Biochemist: What surface does this nanobody cover on its target, shikimate kinase from an unclassified Frankia? Both chains are numbered sequentially, without an antibody numbering scheme.

Target: MTVVLVGRSGVGKSTTANVLAELTGRALVEVGDVVRSGAVQAGRSPLDHARQVIGSGDETHFVRRAIDEVRRRGPSVIVGPRLPAELAYLRRELPPVLAIGLLLPTAQRWARIARRSSAFDPAAQAVRDEIEENWGLARTLADCDWRISTVGSPRAVVVECLRHWSRFGASAAI

Starting nanobody: EVQLVESGGGVVQPGGSLRLSCVASRIDVEDLLLAWYRQTPGNQRDWLATIVLGSITIYADSVKGRFTVSRDNAKNTVYLQMNSLRPEDTALYYCRDNFDNYWGQGTLVTVSS

This is the structural model for those sequences.
């Protein structure tokens, strides 16, 4: 079983994914790492690289590379698909997929980002949020099997993910 | 400050059983995101089982049906019951709370005839 975590920047995706992968014996595969690696090779920022690749019509480019990593490393938690086409592609290529959307109101997301980075720029973050929304991130979140608020503690979020994991496995066994 | 101490390892013949214990101090075990791991020669730790809230249990395919994780809050202890042991189950066994990134010292299980 493949677990896919979807969420806006600052929602707590990476923290949740790391703990979940450790507690389920899965590898951790971050789509953002694929984007960053390609961006370095292209001599562009990660956001600009993603915009150029997606704008060229290749909406599954980054998840195809993430799938290659899953096939090398085995069952994984995949973090950070953003487009509806990305989630749909993962469901076709790595069934069965448990997709979980993580939600946090904008003010709290931005506060978390600001805490992590002294270089936080709200105008730049607003541009990033808008670009991801134009890619269809709200639709991708709606297409997840479950949506979890990350207002609570990181521990509580992981527990809810594990509940869905347990129920998903039990349903498949019936 | 938080300590997890594993015990109950030993030498057992194939097909045998052991029960490992993980005793927590300075934290209630019910508040942990606790998992069992084992490490064989080769340096990677393998995940075995996870228990949270005392009711959510998840097992690796390699041990499903043979190993059972349980919790006793009164003793502040998590158990790993290992049945139908095989030589490939020989390893150093650890419990861990995954938020505090604390590992116990491990307890050695040897399965040999």
């Amino acid at each position: 079983m493949t677990v896919v975590l979807v969420g806006r920047s600052g929602v707590g995706k990476s923290t949740t994914a790391n703990v979940l992968a450790e507690l389920t014996g899965r590898a951790l595969v971050e789509v953002g790492d694929v984007v960053r690696s390609g961006a370095v090779q292209a001599g562009r920022s990660p956001l600009d690289h993603a915009r150029q690749v997606i704008g060229s019509g290749d909406e599954t480019h980054f998840v195809r590379r993430a799938i290659d990593e899953v096939r090398r490393r085995g069952p994984s938690v995949i973090v950070g698909p953003r487009l509806p086409a990305e989630l749909a592609y993962l469901r076709r290529e790595l069934p069965p997929v448990l997709a979980i959307g993580l939600l946090l109101p904008t003010a709290q997301r931005w506060a978390r980002i600001a805490r992590r980075s002294s270089a936080f720029d709200p105008a730049a973050q607003a541009v990033r949020d808008e670009i991801e929304e134009n890619w269809g991130l709200a639709r991708t979140l709606a297409d997840c099997d479950w949506r979890i608020s990350t207002v609570g503690s990181p521990r509580a979020v992981v527990v809810e993910c594990l509940r869905h994991w347990s129920r998903f496995g039990a349903s498949a066994a019936i | 400050e938080v300590q997890l101490v594993e015990s109950g390892g030993g030498v057992v013949q194939p097909g045998g059983s052991l029960r490992l214990s993980c005793v927590a101090s300075r934290i209630d075990v019910e508040d942990l995101l606790l998992a069992w791991y084992r490490q064989t020669p080769g340096n990677q730790r393998d995940w075995l089982a996870t228990i949270v809230l005392g009711s959510i249990t998840i097992y690796a395919d390699s041990v499903k049906g043979r190993f059972t994780v349980s919790r006793d809050n009164a003793k502040n202890t998590v158990y790993l019951q290992m049945n139908s042991l095989r030589p490939e189950d020989t390893a150093l066994y650890y419990c861990r709370d995954n938020f505090d990134n604390y590992w116990g010292q491990g307890t050695l299980v040897t399965v040999s005839s």

Structural biologist: It covers a mostly helical patch. One stretch of the target supplies V19, E22, L23, T24 and the loop residue G25; another supplies P154, R155, V158, V159, L162, R163 and W165. Much of this is hydrophobic, with charges at E22, R155 and R163. All the structures and binding changes we discuss come from computation, not from laboratory measurement.

Biochemist: The first round is I56F/D97N/F99V. The binder's I56, in CDR2, lies against target L162 and R163. In CDR3, D97 forms a salt bridge with target R155, and F99 covers V19, P154 and R155. How would you describe the impact on binding?

Structural biologist: Strongly negative, the prediction says. No reliable bound arrangement emerges. Removing a charge pair and an aromatic ring together could be costly, but the substitutions can't be judged separately.

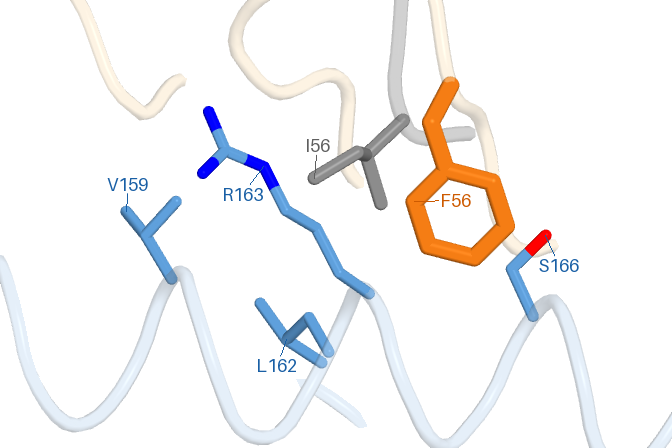
I56F near target L162 and R163, with the old side chain gray, the new one orange and target residues blue. The close-ups each come from a single predicted structure, whose polar contacts are dashed; only those that persist from model to model count as bonds in the text.

Biochemist: Take I56N/N98F. I56 has those same neighbors, while N98 in CDR3 hydrogen-bonds to target E22 and touches L23. Does binding rise?

Structural biologist: No, it is predicted to fall. N56 hydrogen-bonds to target S166, and F98 meets V19, E22 and L23. But the ring cannot replace the hydrogen bond to E22, and the binder's L33 and Y37 lose contacts too, which may outweigh the gains.

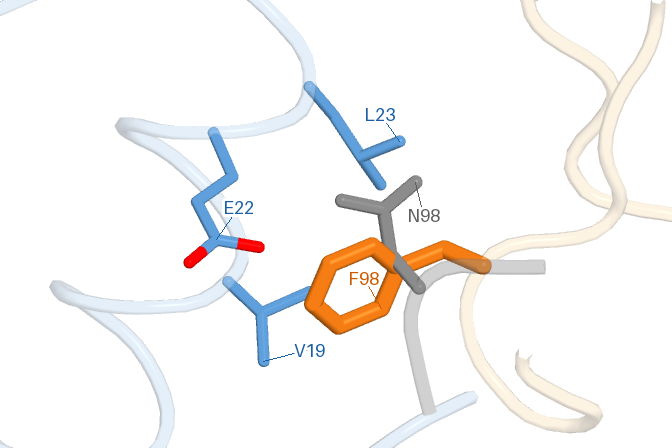
N98F beside target V19, E22 and L23.

Biochemist: I only have budget for variants that improve binding. D31, in CDR1, makes a backbone hydrogen bond to target R155. Does D31E qualify?

Structural biologist: It doesn't; predicted binding is flat. E31 keeps that bond, and a backbone interaction probably cares little about side-chain length. We keep the starting design.

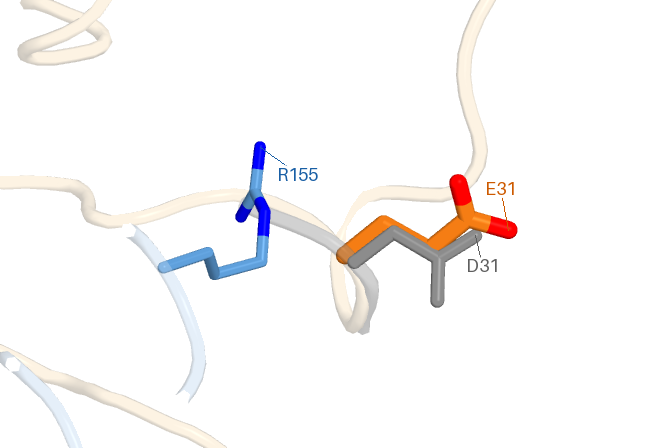
D31E beside target R155.

Biochemist: Next is L33I/L53I/I58E. L33, in CDR1, nestles among target L23, R155 and V158. In CDR2, L53 touches target V159, and I58 rests on L162 and W165. What is the effect?

Structural biologist: Most likely very negative, as the model cannot place the binder with confidence. A carboxylate against leucine and tryptophan is one suspect, though the altered branching at 33 or 53 could also matter.

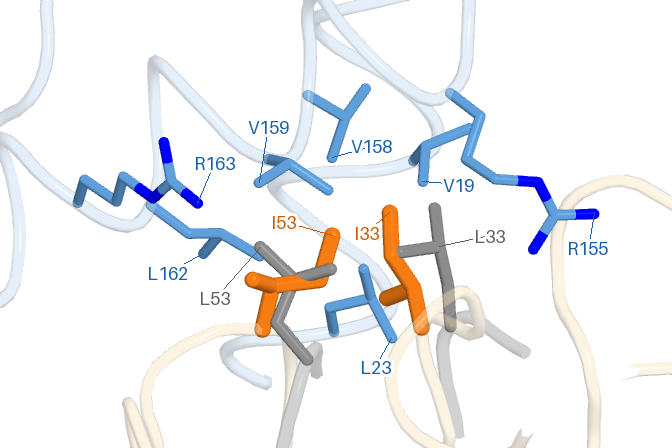
L33I and L53I near target L23, R155, V158 and V159.

Biochemist: Consider D31N/L32F/V52M. D31 has its backbone bond to target R155, L32 only grazes that arginine, and V52 in CDR2 sits against target V159 and L162. Does binding go up?

Structural biologist: No, a steep fall is predicted, with no dependable complex. The larger side chains at 32 and 52 might crowd the interface, but there are no contacts to confirm that.

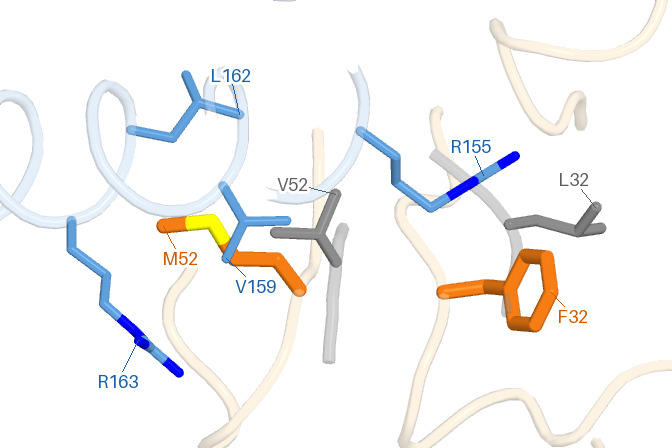
V52M and L32F near target R155, V159 and L162.

Biochemist: Would L33Q/V52L earn a place in my budget? L33 contacts target L23, R155 and V158, and V52 contacts V159 and L162.

Structural biologist: It wouldn't; expected binding drops sharply, and the binder's placement is uncertain. Glutamine brings a polar amide into largely greasy surroundings, a plausible cost, although the longer residue at 52 may contribute.

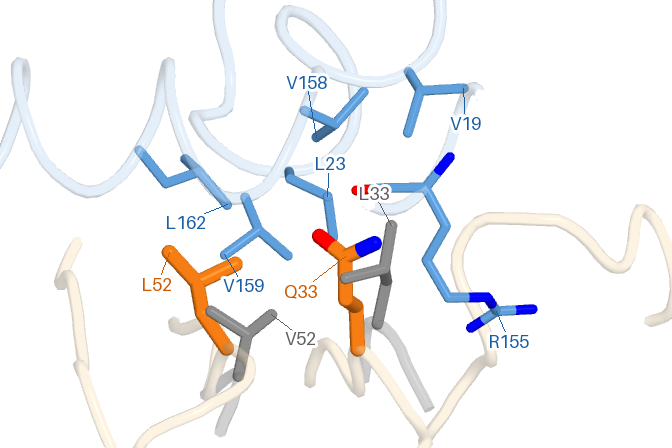
L33Q and V52L laid onto the earlier design's pose, near target L23, V158, V159 and L162.

Biochemist: Now L33D/D97Q/N98Y, which changes the leucine against target L23 and V158, the salt bridge to R155 and the hydrogen bond to E22. How does it affect binding?

Structural biologist: Very negatively, in all likelihood. The prediction settles on no trustworthy complex. Putting a charge among hydrophobic residues while removing one from a charge pair seems unfavorable on both counts. The starting design is still the best design so far.

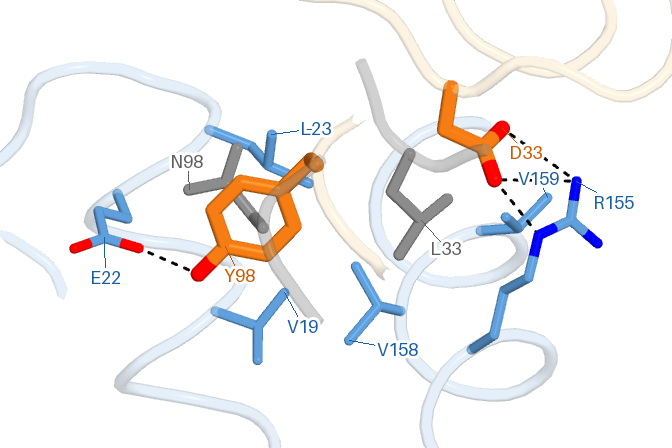
N98Y and L33D near target E22, L23, R155 and V158.

Biochemist: This round is I58F alone, at the CDR2 position touching target L162 and W165. Does binding increase?

Structural biologist: Yes, it is predicted to rise. F58 keeps both neighbors and reaches target T24, so the broad ring probably fills more of this hydrophobic surface between the two stretches. The binder's I56 also picks up S166, and framework Y37 shifts its hydrogen bond from the backbone of E22 to the side chain. I58F is carried forward.

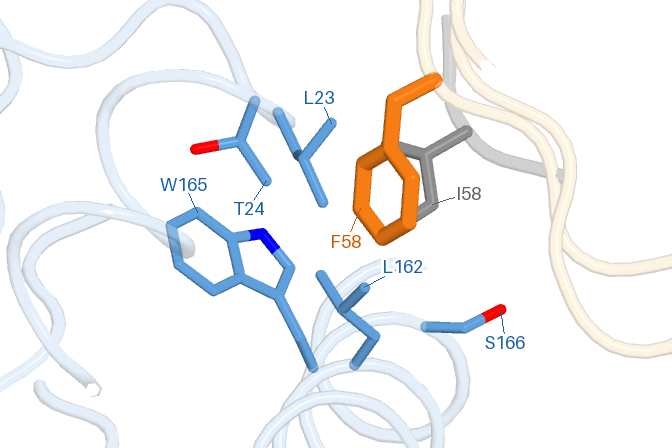
I58F among target T24, L162 and W165.

Biochemist: On that background, is N98S/D100E worth paying for? N98 touches target V19 and L23 and hydrogen-bonds to E22. D100, also in CDR3, has no consistent contact.

Structural biologist: It is; predicted binding goes up. S98 retains only the L23 contact, and E100 just brushes target R155. A longer acid may reach that positive charge more easily, but these contacts don't really explain the gain or assign it to either substitution. Both are kept.

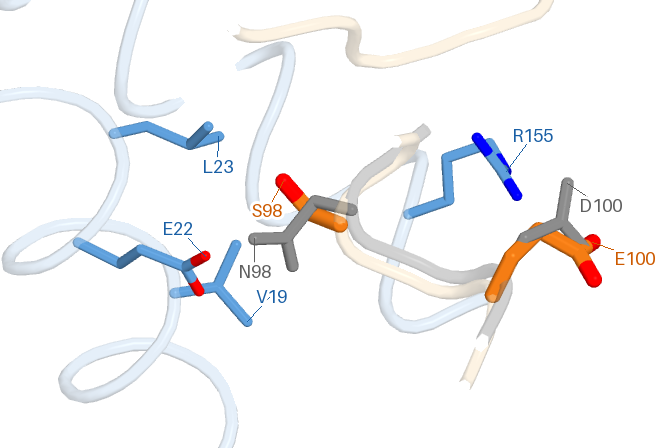
N98S and D100E near target V19, E22, L23 and R155.

Biochemist: Then D31E/L53T/G54E. D31 has the backbone bond to target R155, L53 touches V159, and G54 in CDR2 makes no lasting contact. What is the impact?

Structural biologist: Positive, most likely. Yet E31 only skims target R155, T53 only skims R163, and E54 has no stable partner. Elsewhere, the binder's L33 gains L162, framework W47 gains E22, and S98 trades its L23 contact for a hydrogen bond to E22. The binder may sit slightly differently, though I can't credit one substitution. This becomes the best design so far.

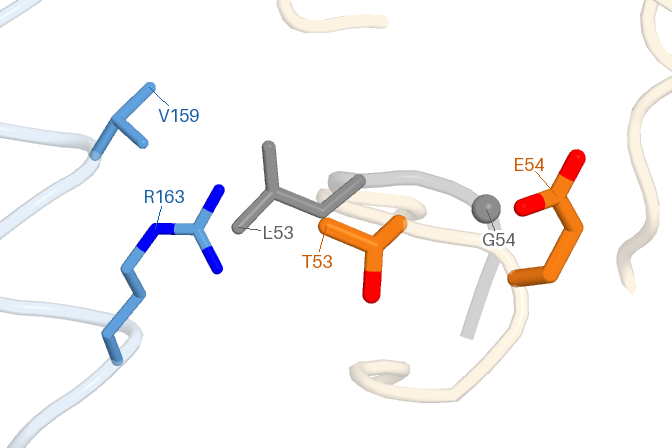
L53T and G54E near target V159 and R163.

Biochemist: What about F99V by itself? The ring now spans target V19, P154, R155 and V158. Does binding rise?

Structural biologist: No, it falls in the prediction. V99 reaches only R155. Valine is hydrophobic too, but apparently too small to bridge the two stretches as phenylalanine does. F99 stays.

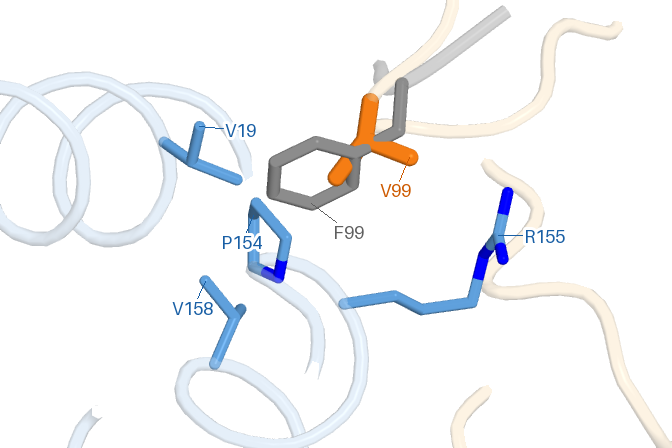
F99V among target V19, P154, R155 and V158.

Biochemist: Does L33D/T50W/I56Y make my shortlist? L33 now touches target L23, R155, V158, V159 and L162. T50, in CDR2, leans on target L23 and hydrogen-bonds to its backbone, and I56 meets R163 and S166.

Structural biologist: It doesn't; computed binding goes far down, without a credible binding geometry. Aspartate probably suits the hydrophobic site poorly, and tryptophan lacks threonine's hydroxyl while adding considerable bulk. Their shares, and the tyrosine's, remain unknown.

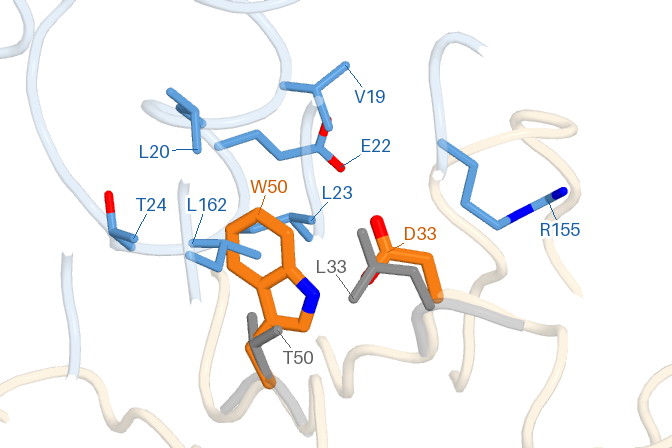
L33D and T50W laid onto the earlier design's pose, near target E22, L23, R155 and L162.

Biochemist: Next, L33N/T53V. L33 has that same cluster of neighbors, and T53 lightly touches target R163. How would you rate the change?

Structural biologist: Strongly negative, as modelled. N33 holds only target L23. V53 gains V159 and the binder's E54 pairs with R163, but S98 loses its bond to E22, and E100 loses a salt bridge to R155 that it makes in the best design so far. I suspect those peripheral gains cannot repay the lost hydrophobic contact at 33.

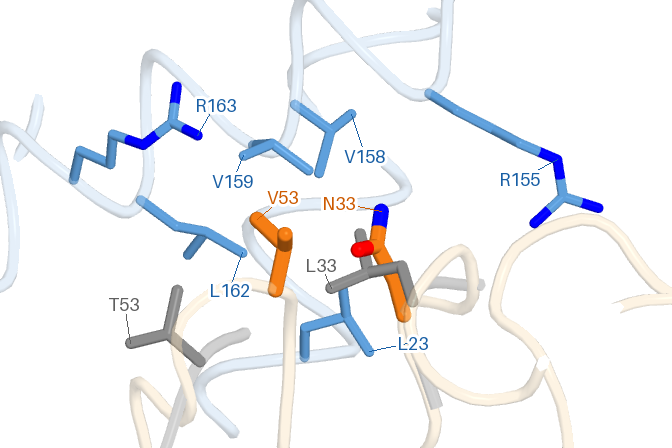
L33N and T53V near target L23, V158, V159 and R163.

Biochemist: Try A35Y/D97E. A35, in CDR1, makes only slight contact with target L23, and D97 pairs with R155. Is binding any stronger?

Structural biologist: No, it is expected to weaken. Y35 touches target E22 and L23 and hydrogen-bonds to E22, while E97 keeps the salt bridge. However, the binder's Y37 loses its bond to E22, and L33 loses R155 and L162. The tyrosine may displace established contacts, though the longer acid could also shift things.

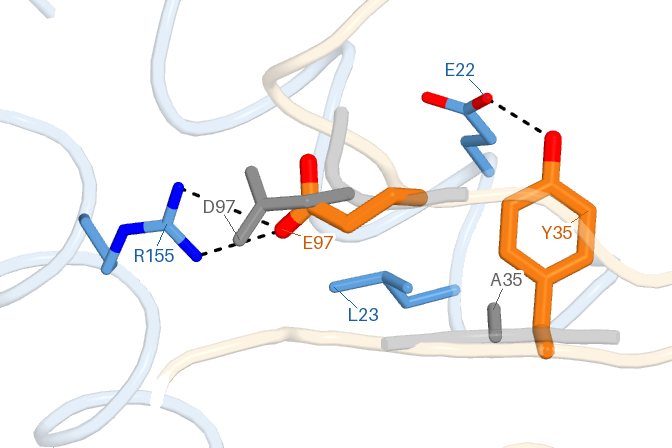
A35Y and D97E near target E22, L23 and R155.

Biochemist: Should I spend on V52L/S98T/F99Y? V52 touches target L162, S98 hydrogen-bonds to E22, and F99 covers V19, P154, R155 and V158.

Structural biologist: No; predicted binding drops a long way. L52 moves to target V159, and T98 touches V19 but no longer bonds to E22. Y99 adds a hydrogen bond to the P154 backbone while giving up V158, and the binder's L33 loses R155 and V159. Together, these modest enlargements seem to disturb a close fit.

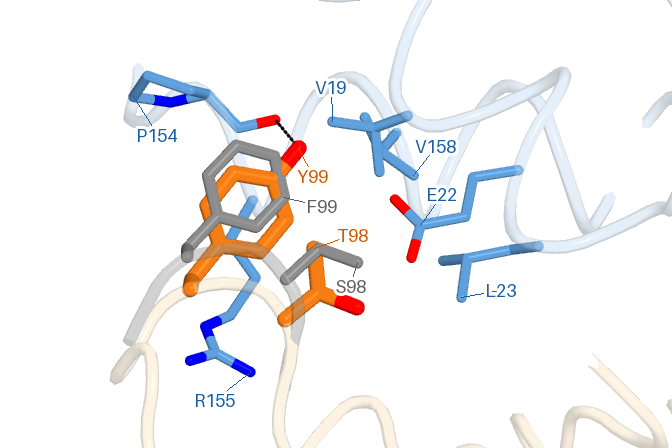
F99Y and S98T near target V19, E22, P154 and V158.

Biochemist: Here is L33F alone, replacing the leucine amid target L23, R155, V158, V159 and L162. What does that do to binding?

Structural biologist: The predicted effect is large and negative. F33 keeps those neighbors except L162, and the binder's W47 loses E22. That modest change doesn't fully explain the drop. Since every variant replacing L33 fares far worse, whether polar or hydrophobic, I infer that leucine's shape matters along with its greasiness, although only this round isolates the position.

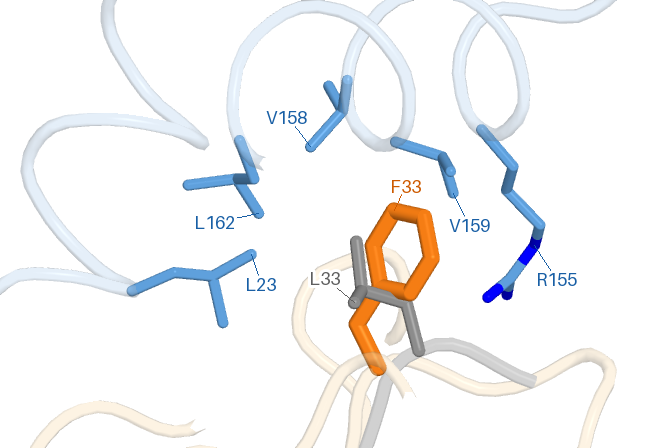
L33F among target L23, R155, V158, V159 and L162.

Biochemist: And T50K? T50 lies against target L23 and hydrogen-bonds to its backbone. Does binding improve?

Structural biologist: No, it is predicted to fall sharply, leaving no convincing complex. Although target E22 is nearby, a long, charged lysine probably cannot fit where compact threonine does. The failure with tryptophan is consistent with limited room, though that variant has other substitutions.

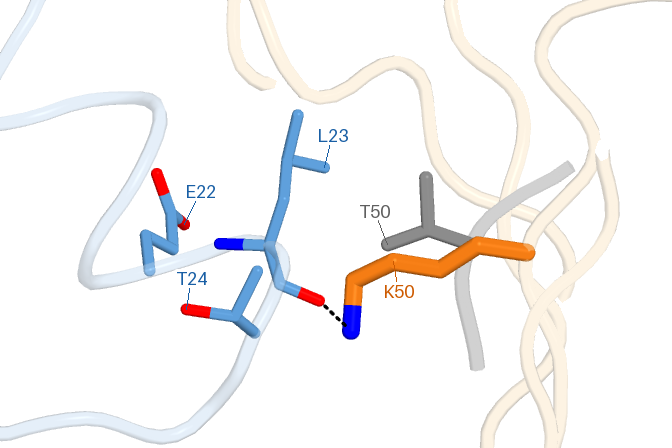
T50K near target E22, L23 and T24.

Biochemist: Which design comes out best overall?

Structural biologist: The one carrying D31E/L53T/G54E/I58F/N98S/D100E. It is predicted to bind far better than the start, and its modelled interface is confident.

Final nanobody: EVQLVESGGGVVQPGGSLRLSCVASRIDVEELLLAWYRQTPGNQRDWLATIVTESITFYADSVKGRFTVSRDNAKNTVYLQMNSLRPEDTALYYCRDSFENYWGQGTLVTVSS

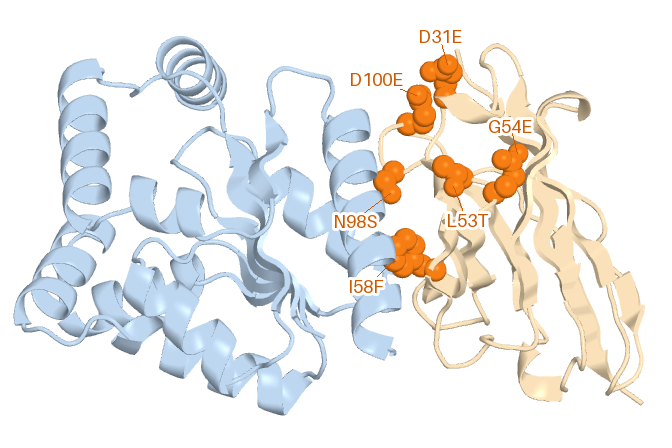
The final complex, with the target pale blue, the binder pale orange and side chains that differ from the start as orange spheres.

Biochemist: So what does this target want from a binder?

Structural biologist: The predictions favor well-fitted hydrophobic side chains: leucine at binder position 33 against target L23, V158, V159 and L162, phenylalanine at 58 over T24, L162 and W165, and phenylalanine at 99 across V19, P154, R155 and V158. The binder's W47, V52 and I56 extend that coverage.

For polar contacts, they favor compact threonine at 50, bonded to the target's L23 backbone. The best design also offers hydroxyls from Y37 and S98 to target E22, and acids at 97 and 100 to R155, though none of those four is tested alone.

They argue against replacing L33, shrinking F99 or putting a long, charged residue at 50. More tentatively, they discourage extra bulk at 35, 52 and 98, and any new hydrogen bond that comes at the expense of the hydrophobic contacts around L33.